Mutating an antibody Fv against WhiB4

The surface this antibody Fv covered on WhiB4, a transcriptional regulator from Mycobacterium tuberculosis, was a largely helical patch where hydrophobic side chains lay among charged ones. All structures and binding outcomes described here were predicted by computer, not measured.

Target sequence: MSGTRPAARRTNLTAAQNVVRSVDAEERIAWVSKALCRTTDPDELFVRGAAQRKAAVICRHCPVMQECAADALDNKVEFGVWGGMTERQRRALLKQHPEVVSWSDYLEKRKRRTGTAG

Starting design: VH: QVQLQQSGPRLVRPSQTLSLTCAISGDSVSKPANAWSWIRQSPSRGLEWLGRTYYYSKWQNDYAVSVKSRITVNPDTSRNQFTLQLNSVTPEDTALYYCARGRGVHGPGQTRLDYWGQGTLVTVSS VL: QSALTQPASVSGSPGQSITISCTGTSSDVGGGDFVSWYQQHPDKAPKVLLYEVSRRPSGVSSRFSGSKSGNTASLTISGLQAEDQADYHCSSVDSKALVVFGGGTKLTVL

Co-folded model of the target and the binder:
Amino acid sequence: MSGTRPAARRTNLTAAQNVVRSVDAEERIAWVSKALCRTTDPDELFVRGAAQRKAAVICRHCPVMQECAADALDNKVEFGVWGGMTERQRRALLKQHPEVVSWSDYLEKRKRRTGTAG
Amino acid sequence: QVQLQQSGPRLVRPSQTLSLTCAISGDSVSKPANAWSWIRQSPSRGLEWLGRTYYYSKWQNDYAVSVKSRITVNPDTSRNQFTLQLNSVTPEDTALYYCARGRGVHGPGQTRLDYWGQGTLVTVSS
Amino acid sequence: QSALTQPASVSGSPGQSITISCTGTSSDVGGGDFVSWYQQHPDKAPKVLLYEVSRRPSGVSSRFSGSKSGNTASLTISGLQAEDQADYHCSSVDSKALVVFGGGTKLTVL
């Protein structure tokens, strides 16, 4: 994400890109410190193919699963299991929702609609 | 077995660029679980982490504030290695330089330096 | 000046337990559990002993243990042996995800 998403035509991408990356880095290290996968062999999250569905179980109770998922989607990460999602699942979401600019915002709004009643 | 083999000049003149290479065997420089760091050591400063490169959607770099204006760390995927360039060196850059592999799932957390190169003593003097 | 504070030296006799401290701030040691410890023998590269405060890589003796309280992490070596004589370095990660080291501690085994 600077890791910025500077579409070639985005306005305000010069200095703002650097500022956004700095803020994102502080926020990212804050949630990374809480991730459950820190205790696992990192290679288990980069398995290939169908094995990814089993690997995604590692993320099931991660307190920062949504942050991890949003970060991977916002950065269009190609490889590995992130936020409980396989490579295929992330590609499908990106294809289904080309209008989404911030997956952090999108997922937060969806969580409030579905998570408020329990 | 992962091994990191360093190479590069041992003597550099002030104002020139210090360039070192770290060749990787038994692992891939482009593996997402890895970050690739440079660290230096001197009697006056001890161990000092300089910066890293890692792949997360694209190649990312993080650099220590003290050297940020002068440092570049680059991967070389075709040769399975990574490099350090430190511009405008002074005698205070004299140190023993190490490369190391950082492990972890998330780039910012890839801080466990579990394999180190053998070290290269670089002297900066006229 | 090191970002993290370690005692310059410690000593112990074979069979004793010793503890080496590593003190930082709430922005590094206190902010997350990214503390690592490295052992360095003369003329050798550092070798990771512990990471994430207390986790021990395969092949590292259980005589090495780690803990953290507030802004201070500790490395404890039990059953001290002659080959433990080395320099010990702690590291952490600051709020900008940059790695910071302590000044190092020379352990002498008497």

Numbering is sequential along each chain. Binder residues are labelled heavy or light, and all others belong to the target.

At the start, heavy Val105 and His106 in CDR-H3 packed around the target's Trp82, and heavy Lys31 and Arg103 formed salt bridges with Asp43. Light Phe34 in CDR-L1 covered Ile29, Val32, Ser33 and Arg38.

Heavy G107L with light S95L/V99I shifted predicted binding unfavorably from the starting design. Heavy Leu107 reached Ile29 and Val32, light Leu95 made a backbone hydrogen bond with Glu26, and light position 99 remained out of steady contact. Elsewhere, packing against Arg28, Asp71 and Asn75 was lost, though no single mutation could be blamed.

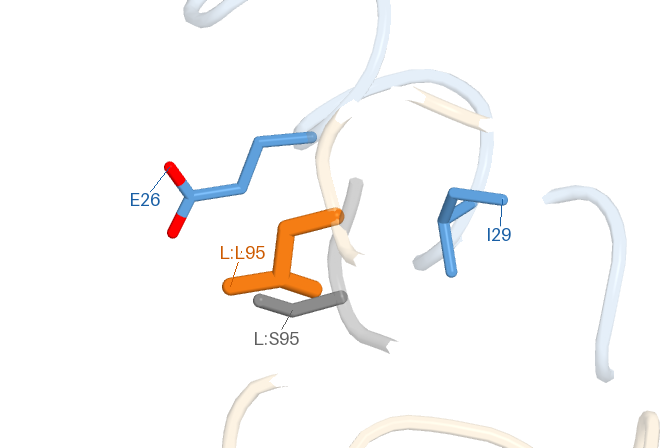
Light S95L beside target Glu26 and Ile29, with the old side chain gray, the new one orange and target residues blue. Dashes in these pictures mark polar contacts in a single prediction; the text goes by what most predictions agree on, which may be fewer bonds.

For heavy V105F, expected binding was on par with the starting design's. The ring kept valine's contacts with Cys37, Pro42 and Leu45 but exchanged Trp82 for Ala35 and Arg38, apparently an even trade.

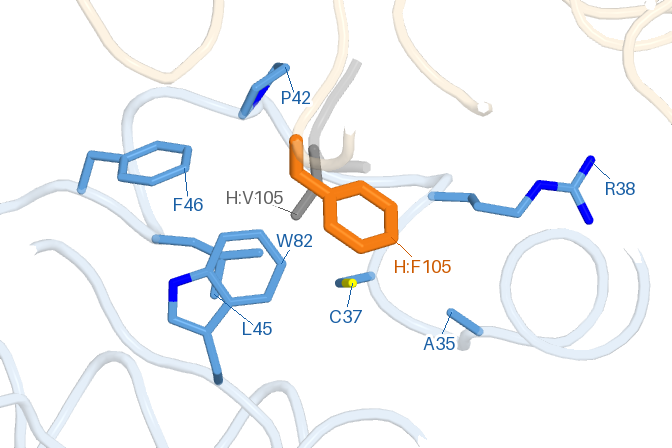
Heavy V105F among target Ala35, Cys37, Arg38, Pro42, Leu45 and Trp82.

Heavy A33G/V105F was modelled as a slightly better binder than the start. Glycine gave up most of alanine's packing against Pro42 and Phe46, while heavy Phe105 now touched Phe46 and Trp82 as well as Cys37, Pro42 and Leu45. Since V105F alone was neutral, removing the methyl group may have let the ring settle better. Both mutations were carried forward.

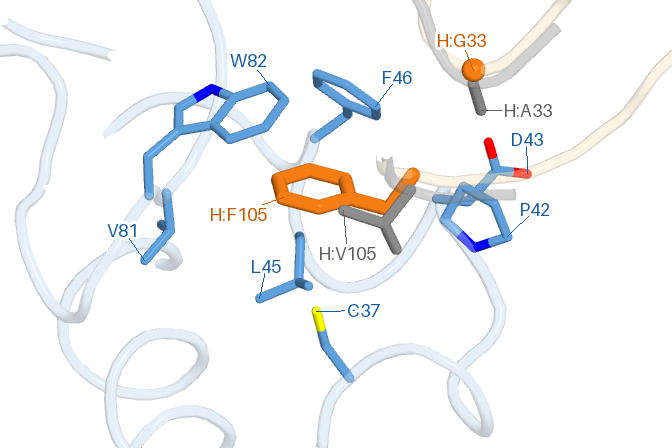
Heavy A33G/V105F with target Cys37, Pro42, Leu45, Phe46 and Trp82.

In a word, the prediction for heavy K31Y/G104V was worse. Tyrosine replaced the salt bridge to Asp43 with a hydrogen bond and packing, and valine, like glycine, only grazed Pro42. Heavy Phe105 also left Phe46 and Trp82, so either the missing charge or the shifted ring could have been responsible.

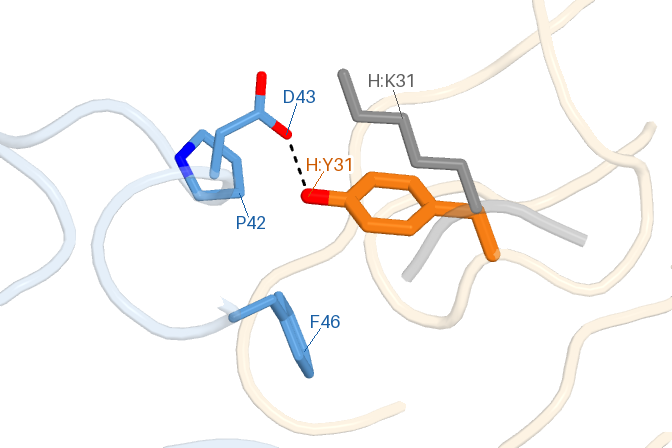
Heavy K31Y near target Pro42, Asp43 and Phe46.

Heavy F105W, placed in the best design so far, weakened predicted binding. Tryptophan reached Trp31, Ala35, Arg38 and Cys68 but left Pro42 and Phe46. Heavy His106 lost Trp31, and heavy Pro108 lost Ile29 and Val32, suggesting that the larger ring displaced its own loop.

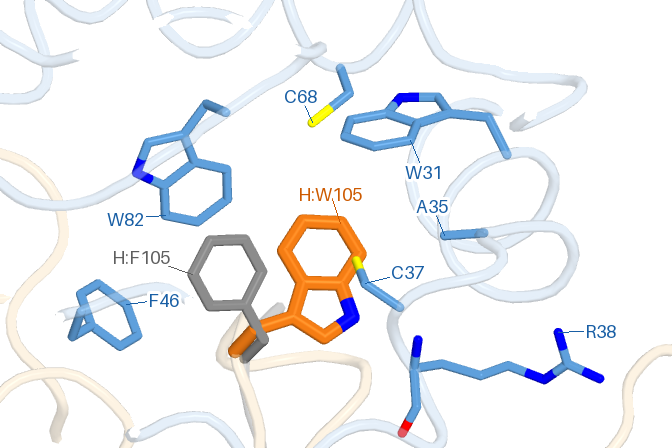
Heavy F105W among target Trp31, Ala35, Phe46, Cys68 and Trp82.

With light F34L/S95I, binding was expected to be weaker than that of the best design so far. Leucine kept Ser33 and Arg38 but missed the hydrophobic pair Ile29 and Val32. Isoleucine packed against Ile29 and Ala30, without the backbone hydrogen bond to Glu26 that light Ser95 had by then acquired. Either loss may have mattered.

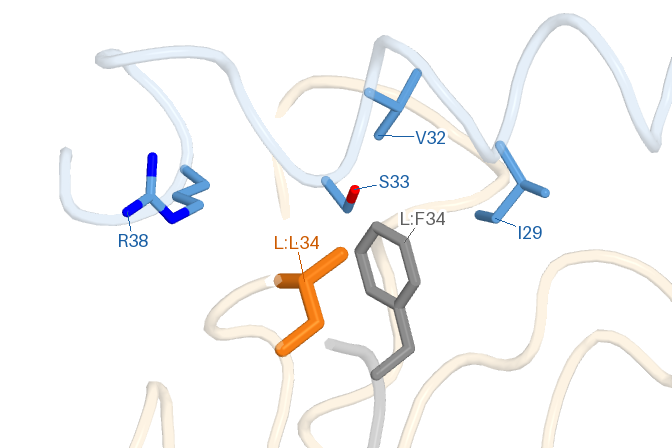
Light F34L facing target Ile29, Val32, Ser33 and Arg38.

Light F34E was computed to be a far worse binder than the best design so far. Glutamate gained a salt bridge with Arg38 but abandoned Ile29 and Val32. A charge pair probably could not repay the loss of an aromatic ring covering hydrophobic surface.

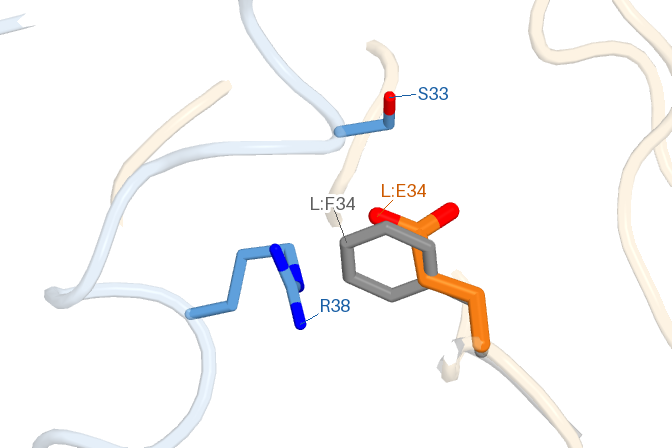
Light F34E near target Ser33 and Arg38, with the old binder laid onto the new pose.

The predicted verdict on heavy P32M was slightly worse. Methionine kept this CDR-H1 position's contact with Phe46 and added Phe79. The contacts did not explain the decline, although proline's rigidity may have helped the loop.

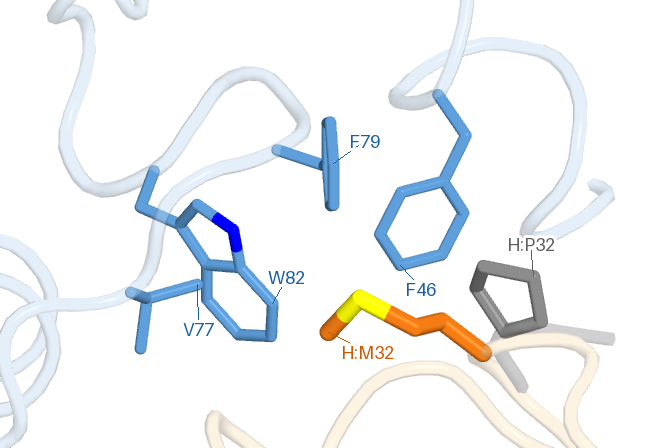
Heavy P32M near target Phe46 and Phe79, with the old binder laid onto the new pose.

Heavy F105P with light R55Q moved predicted binding unfavorably. Proline touched Cys37, Arg38 and Leu45 but lost Pro42, Phe46 and Trp82. In CDR-L2, glutamine kept the Thr39 contact and removed a positive charge near Arg38, but any relief was seemingly outweighed.

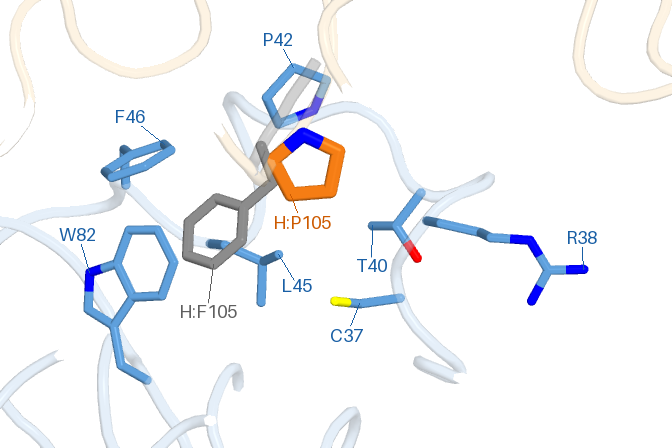
Heavy F105P among target Cys37, Arg38, Pro42, Leu45, Phe46 and Trp82.

For light G31V, expected binding was stronger than that of the best design so far. Glycine had only brushed Ile29 and Ser33, whereas valine packed against Glu26 and Ile29, and nearby light Asp33 gained a backbone hydrogen bond to the target's Ser33. The side chain probably filled unused space beside the helix, and the mutation was kept.

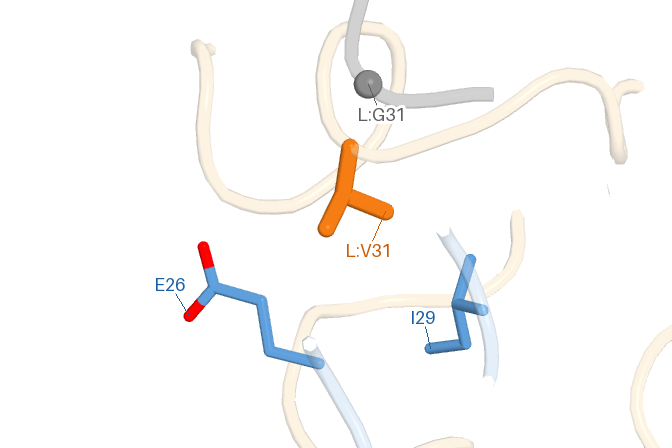
Light G31V beside target Glu26 and Ile29.

Light S95K was modelled as about as good a binder as the best design so far. Like serine, lysine packed against Glu26 and shared a backbone hydrogen bond with it, an interaction that needs no particular side chain. No salt bridge formed, and the mutation was not kept.

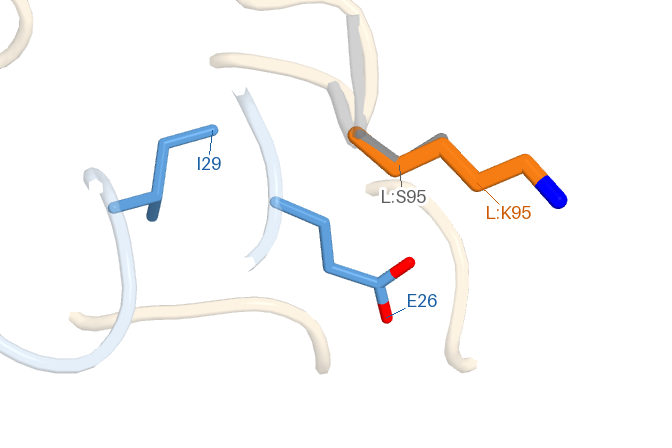
Light S95K beside target Glu26 and Ile29.

Heavy Y55L came out neutral in the prediction and was left behind. Leucine lost tyrosine's hydrogen bond to Glu78 and found no lasting contact. That bond may have been worth little, or new CDR-H2 contacts with the target's N-terminus may have compensated.

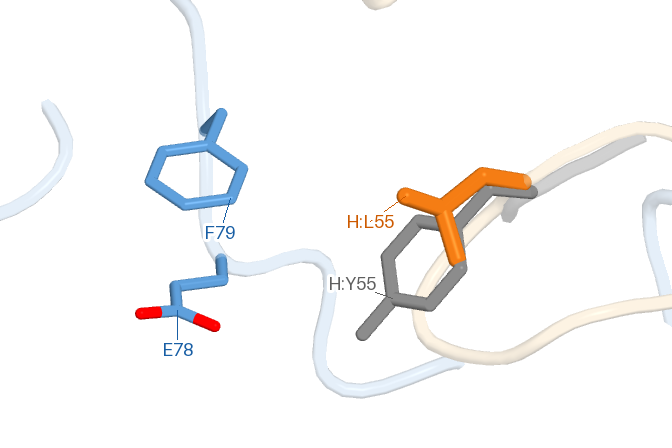
Heavy Y55L near target Glu78 and Phe79.

Heavy F105P, placed alone in the best design so far, lowered predicted binding. Again Pro42, Phe46 and Trp82 were lost, and heavy Pro108 slipped off Ile29 and Val32. Proline was thus harmful by itself, probably because it was too small to span the patch and constrained the loop.

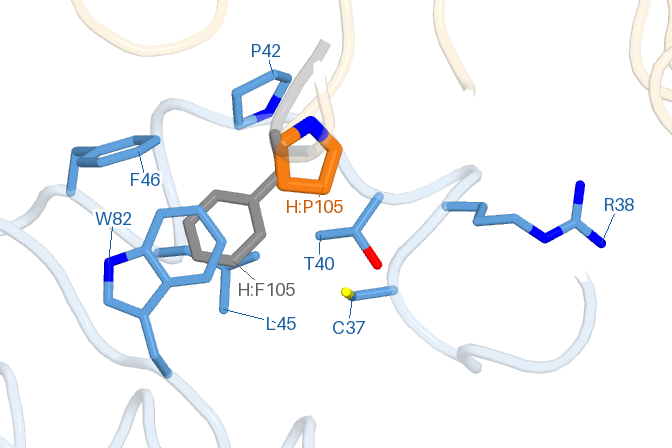
Heavy F105P with target Cys37, Pro42, Leu45, Phe46 and Trp82.

With light V93L/S95K, expected binding matched that of the best design so far, which stayed unchanged. In CDR-L3, leucine made less contact with Ile29 than valine had, and lysine packed against Glu26 without the backbone bond. New packing by heavy Tyr56 and Ser57 may have offset these losses.

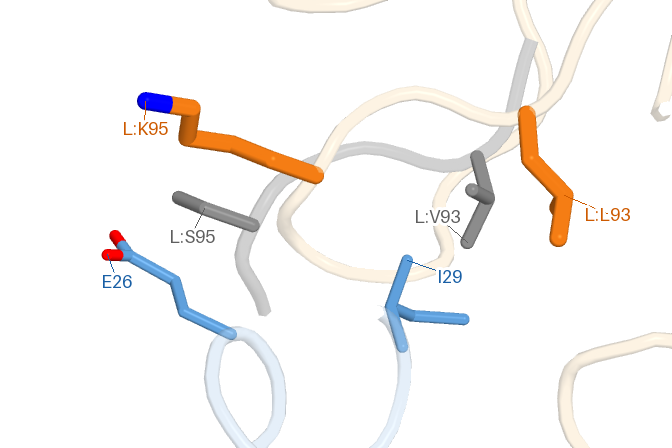
Light V93L/S95K beside target Glu26 and Ile29.

Heavy G107P/Q110Y was predicted to bind about as well as the best design so far and was not adopted. Neither CDR-H3 position held a steady target contact before or after, consistent with the lack of effect.

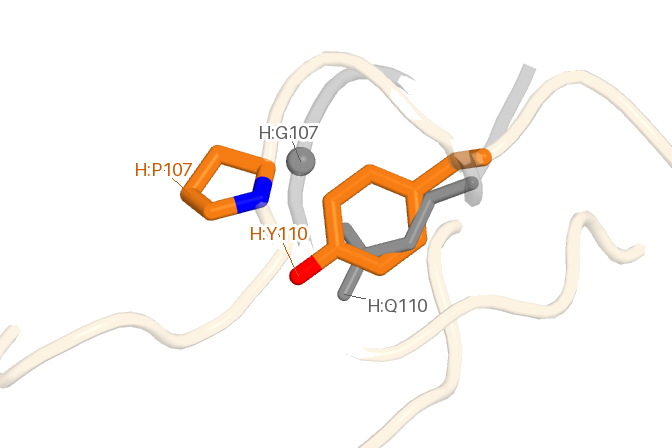
Heavy G107P/Q110Y, with no target residue close enough to be drawn.

The computed verdict on heavy N61S/G107P with light V31K was slightly better, and all three were carried forward. Lysine traded valine's packing for a salt bridge with Glu26. Heavy Pro107 just grazed Arg28 and Trp82, and heavy position 61 remained out of steady contact. The salt bridge was a plausible contributor, but no design isolated it.

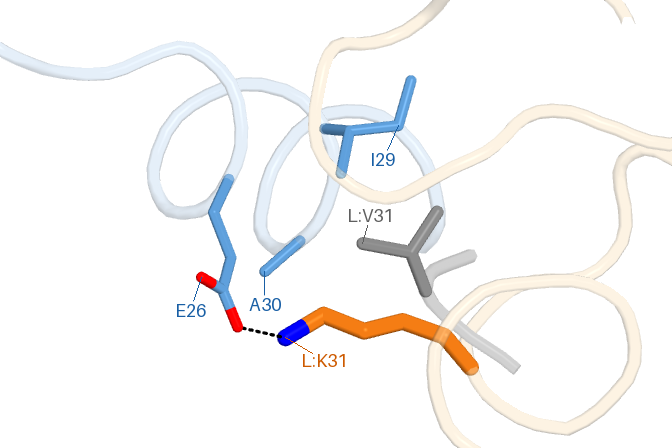
Light V31K beside target Glu26, Ile29 and Ala30.

Heavy F105W with light K31G/V93L shifted predicted binding far below that of the best design so far. Tryptophan again left Pro42 and Phe46, glycine erased the Glu26 salt bridge, and leucine hardly reached Ile29. Losses on both chains probably added up.

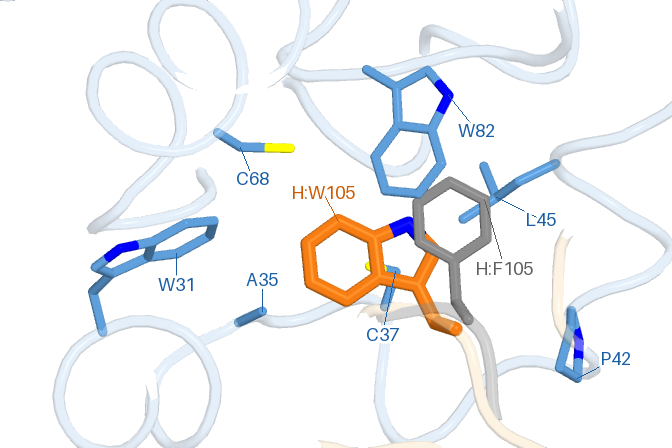
Heavy F105W among target Trp31, Ala35, Pro42, Cys68 and Trp82.

For heavy P32I with light F34K, expected binding was far weaker. Isoleucine added Phe79 and Trp82 to proline's Phe46 contact, but lysine only skimmed Ile29 and Val32. This echoed the earlier replacements of light Phe34, although the heavy mutation may have shared the blame.

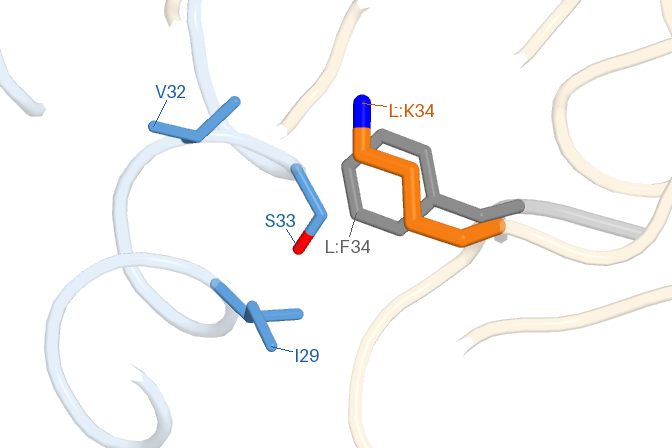
Light F34K facing target Ile29, Val32 and Ser33.

Heavy Y55N with light D33T was modelled as about equal to the best design so far and was not kept. Asparagine lost only a faint Glu78 contact. Threonine packed against Arg38, which aspartate had merely brushed, and hydrogen bonded to the backbone of Ser33, while light Val93 lost Ile29, perhaps cancelling the gain.

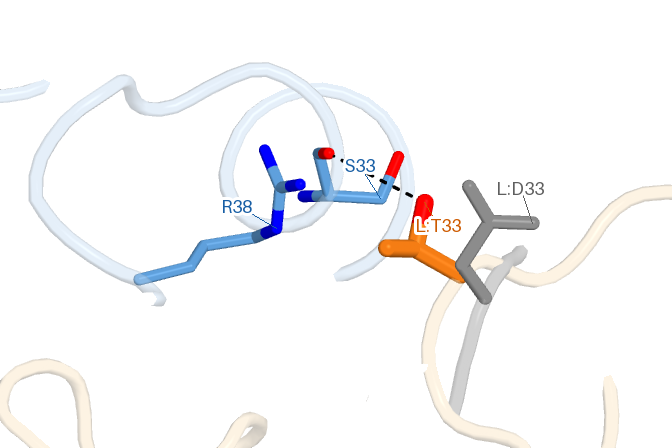
Light D33T near target Ser33 and Arg38.

The best design overall carried heavy A33G/N61S/V105F/G107P and light G31K, and was predicted to bind far better than the start.

Final design: VH: QVQLQQSGPRLVRPSQTLSLTCAISGDSVSKPGNAWSWIRQSPSRGLEWLGRTYYYSKWQSDYAVSVKSRITVNPDTSRNQFTLQLNSVTPEDTALYYCARGRGFHPPGQTRLDYWGQGTLVTVSS VL: QSALTQPASVSGSPGQSITISCTGTSSDVGKGDFVSWYQQHPDKAPKVLLYEVSRRPSGVSSRFSGSKSGNTASLTISGLQAEDQADYHCSSVDSKALVVFGGGTKLTVL

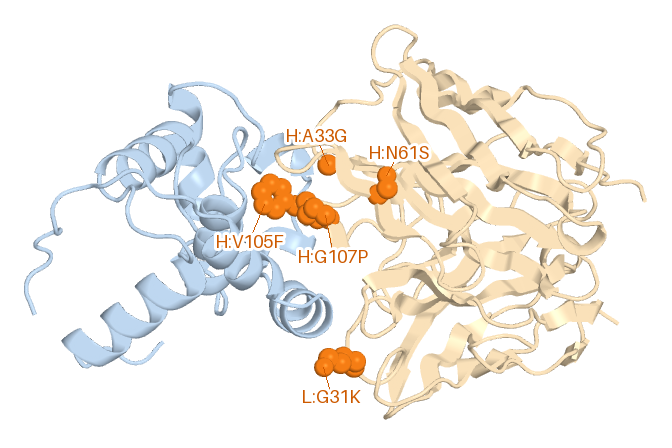
The final complex, with the target pale blue, the binder pale orange and side chains that differ from the start as orange spheres.

Against this target, the predictions favored covering two hydrophobic patches with side chains of fitting size. Heavy Phe105, paired with heavy Gly33, spanned Cys37, Pro42, Leu45, Phe46 and Trp82, while light Phe34 and heavy Pro108 covered Ile29 and Val32. Light position 31 favored a side chain reaching Glu26, either valine or, alongside other mutations, lysine. Heavy Tyr56 and His106 packed against Trp82, heavy Arg103 paired with Asp41 and Asp43, and light Glu52 paired with Arg38, though these four, like heavy Pro108, were never varied.

The predictions also favored keeping heavy Pro32 and, less certainly, heavy Lys31 opposite Asp43, whereas heavy position 55 tolerated change. They disfavored tryptophan or proline at heavy 105 and every design that removed the ring from light 34, even when new contacts appeared in exchange.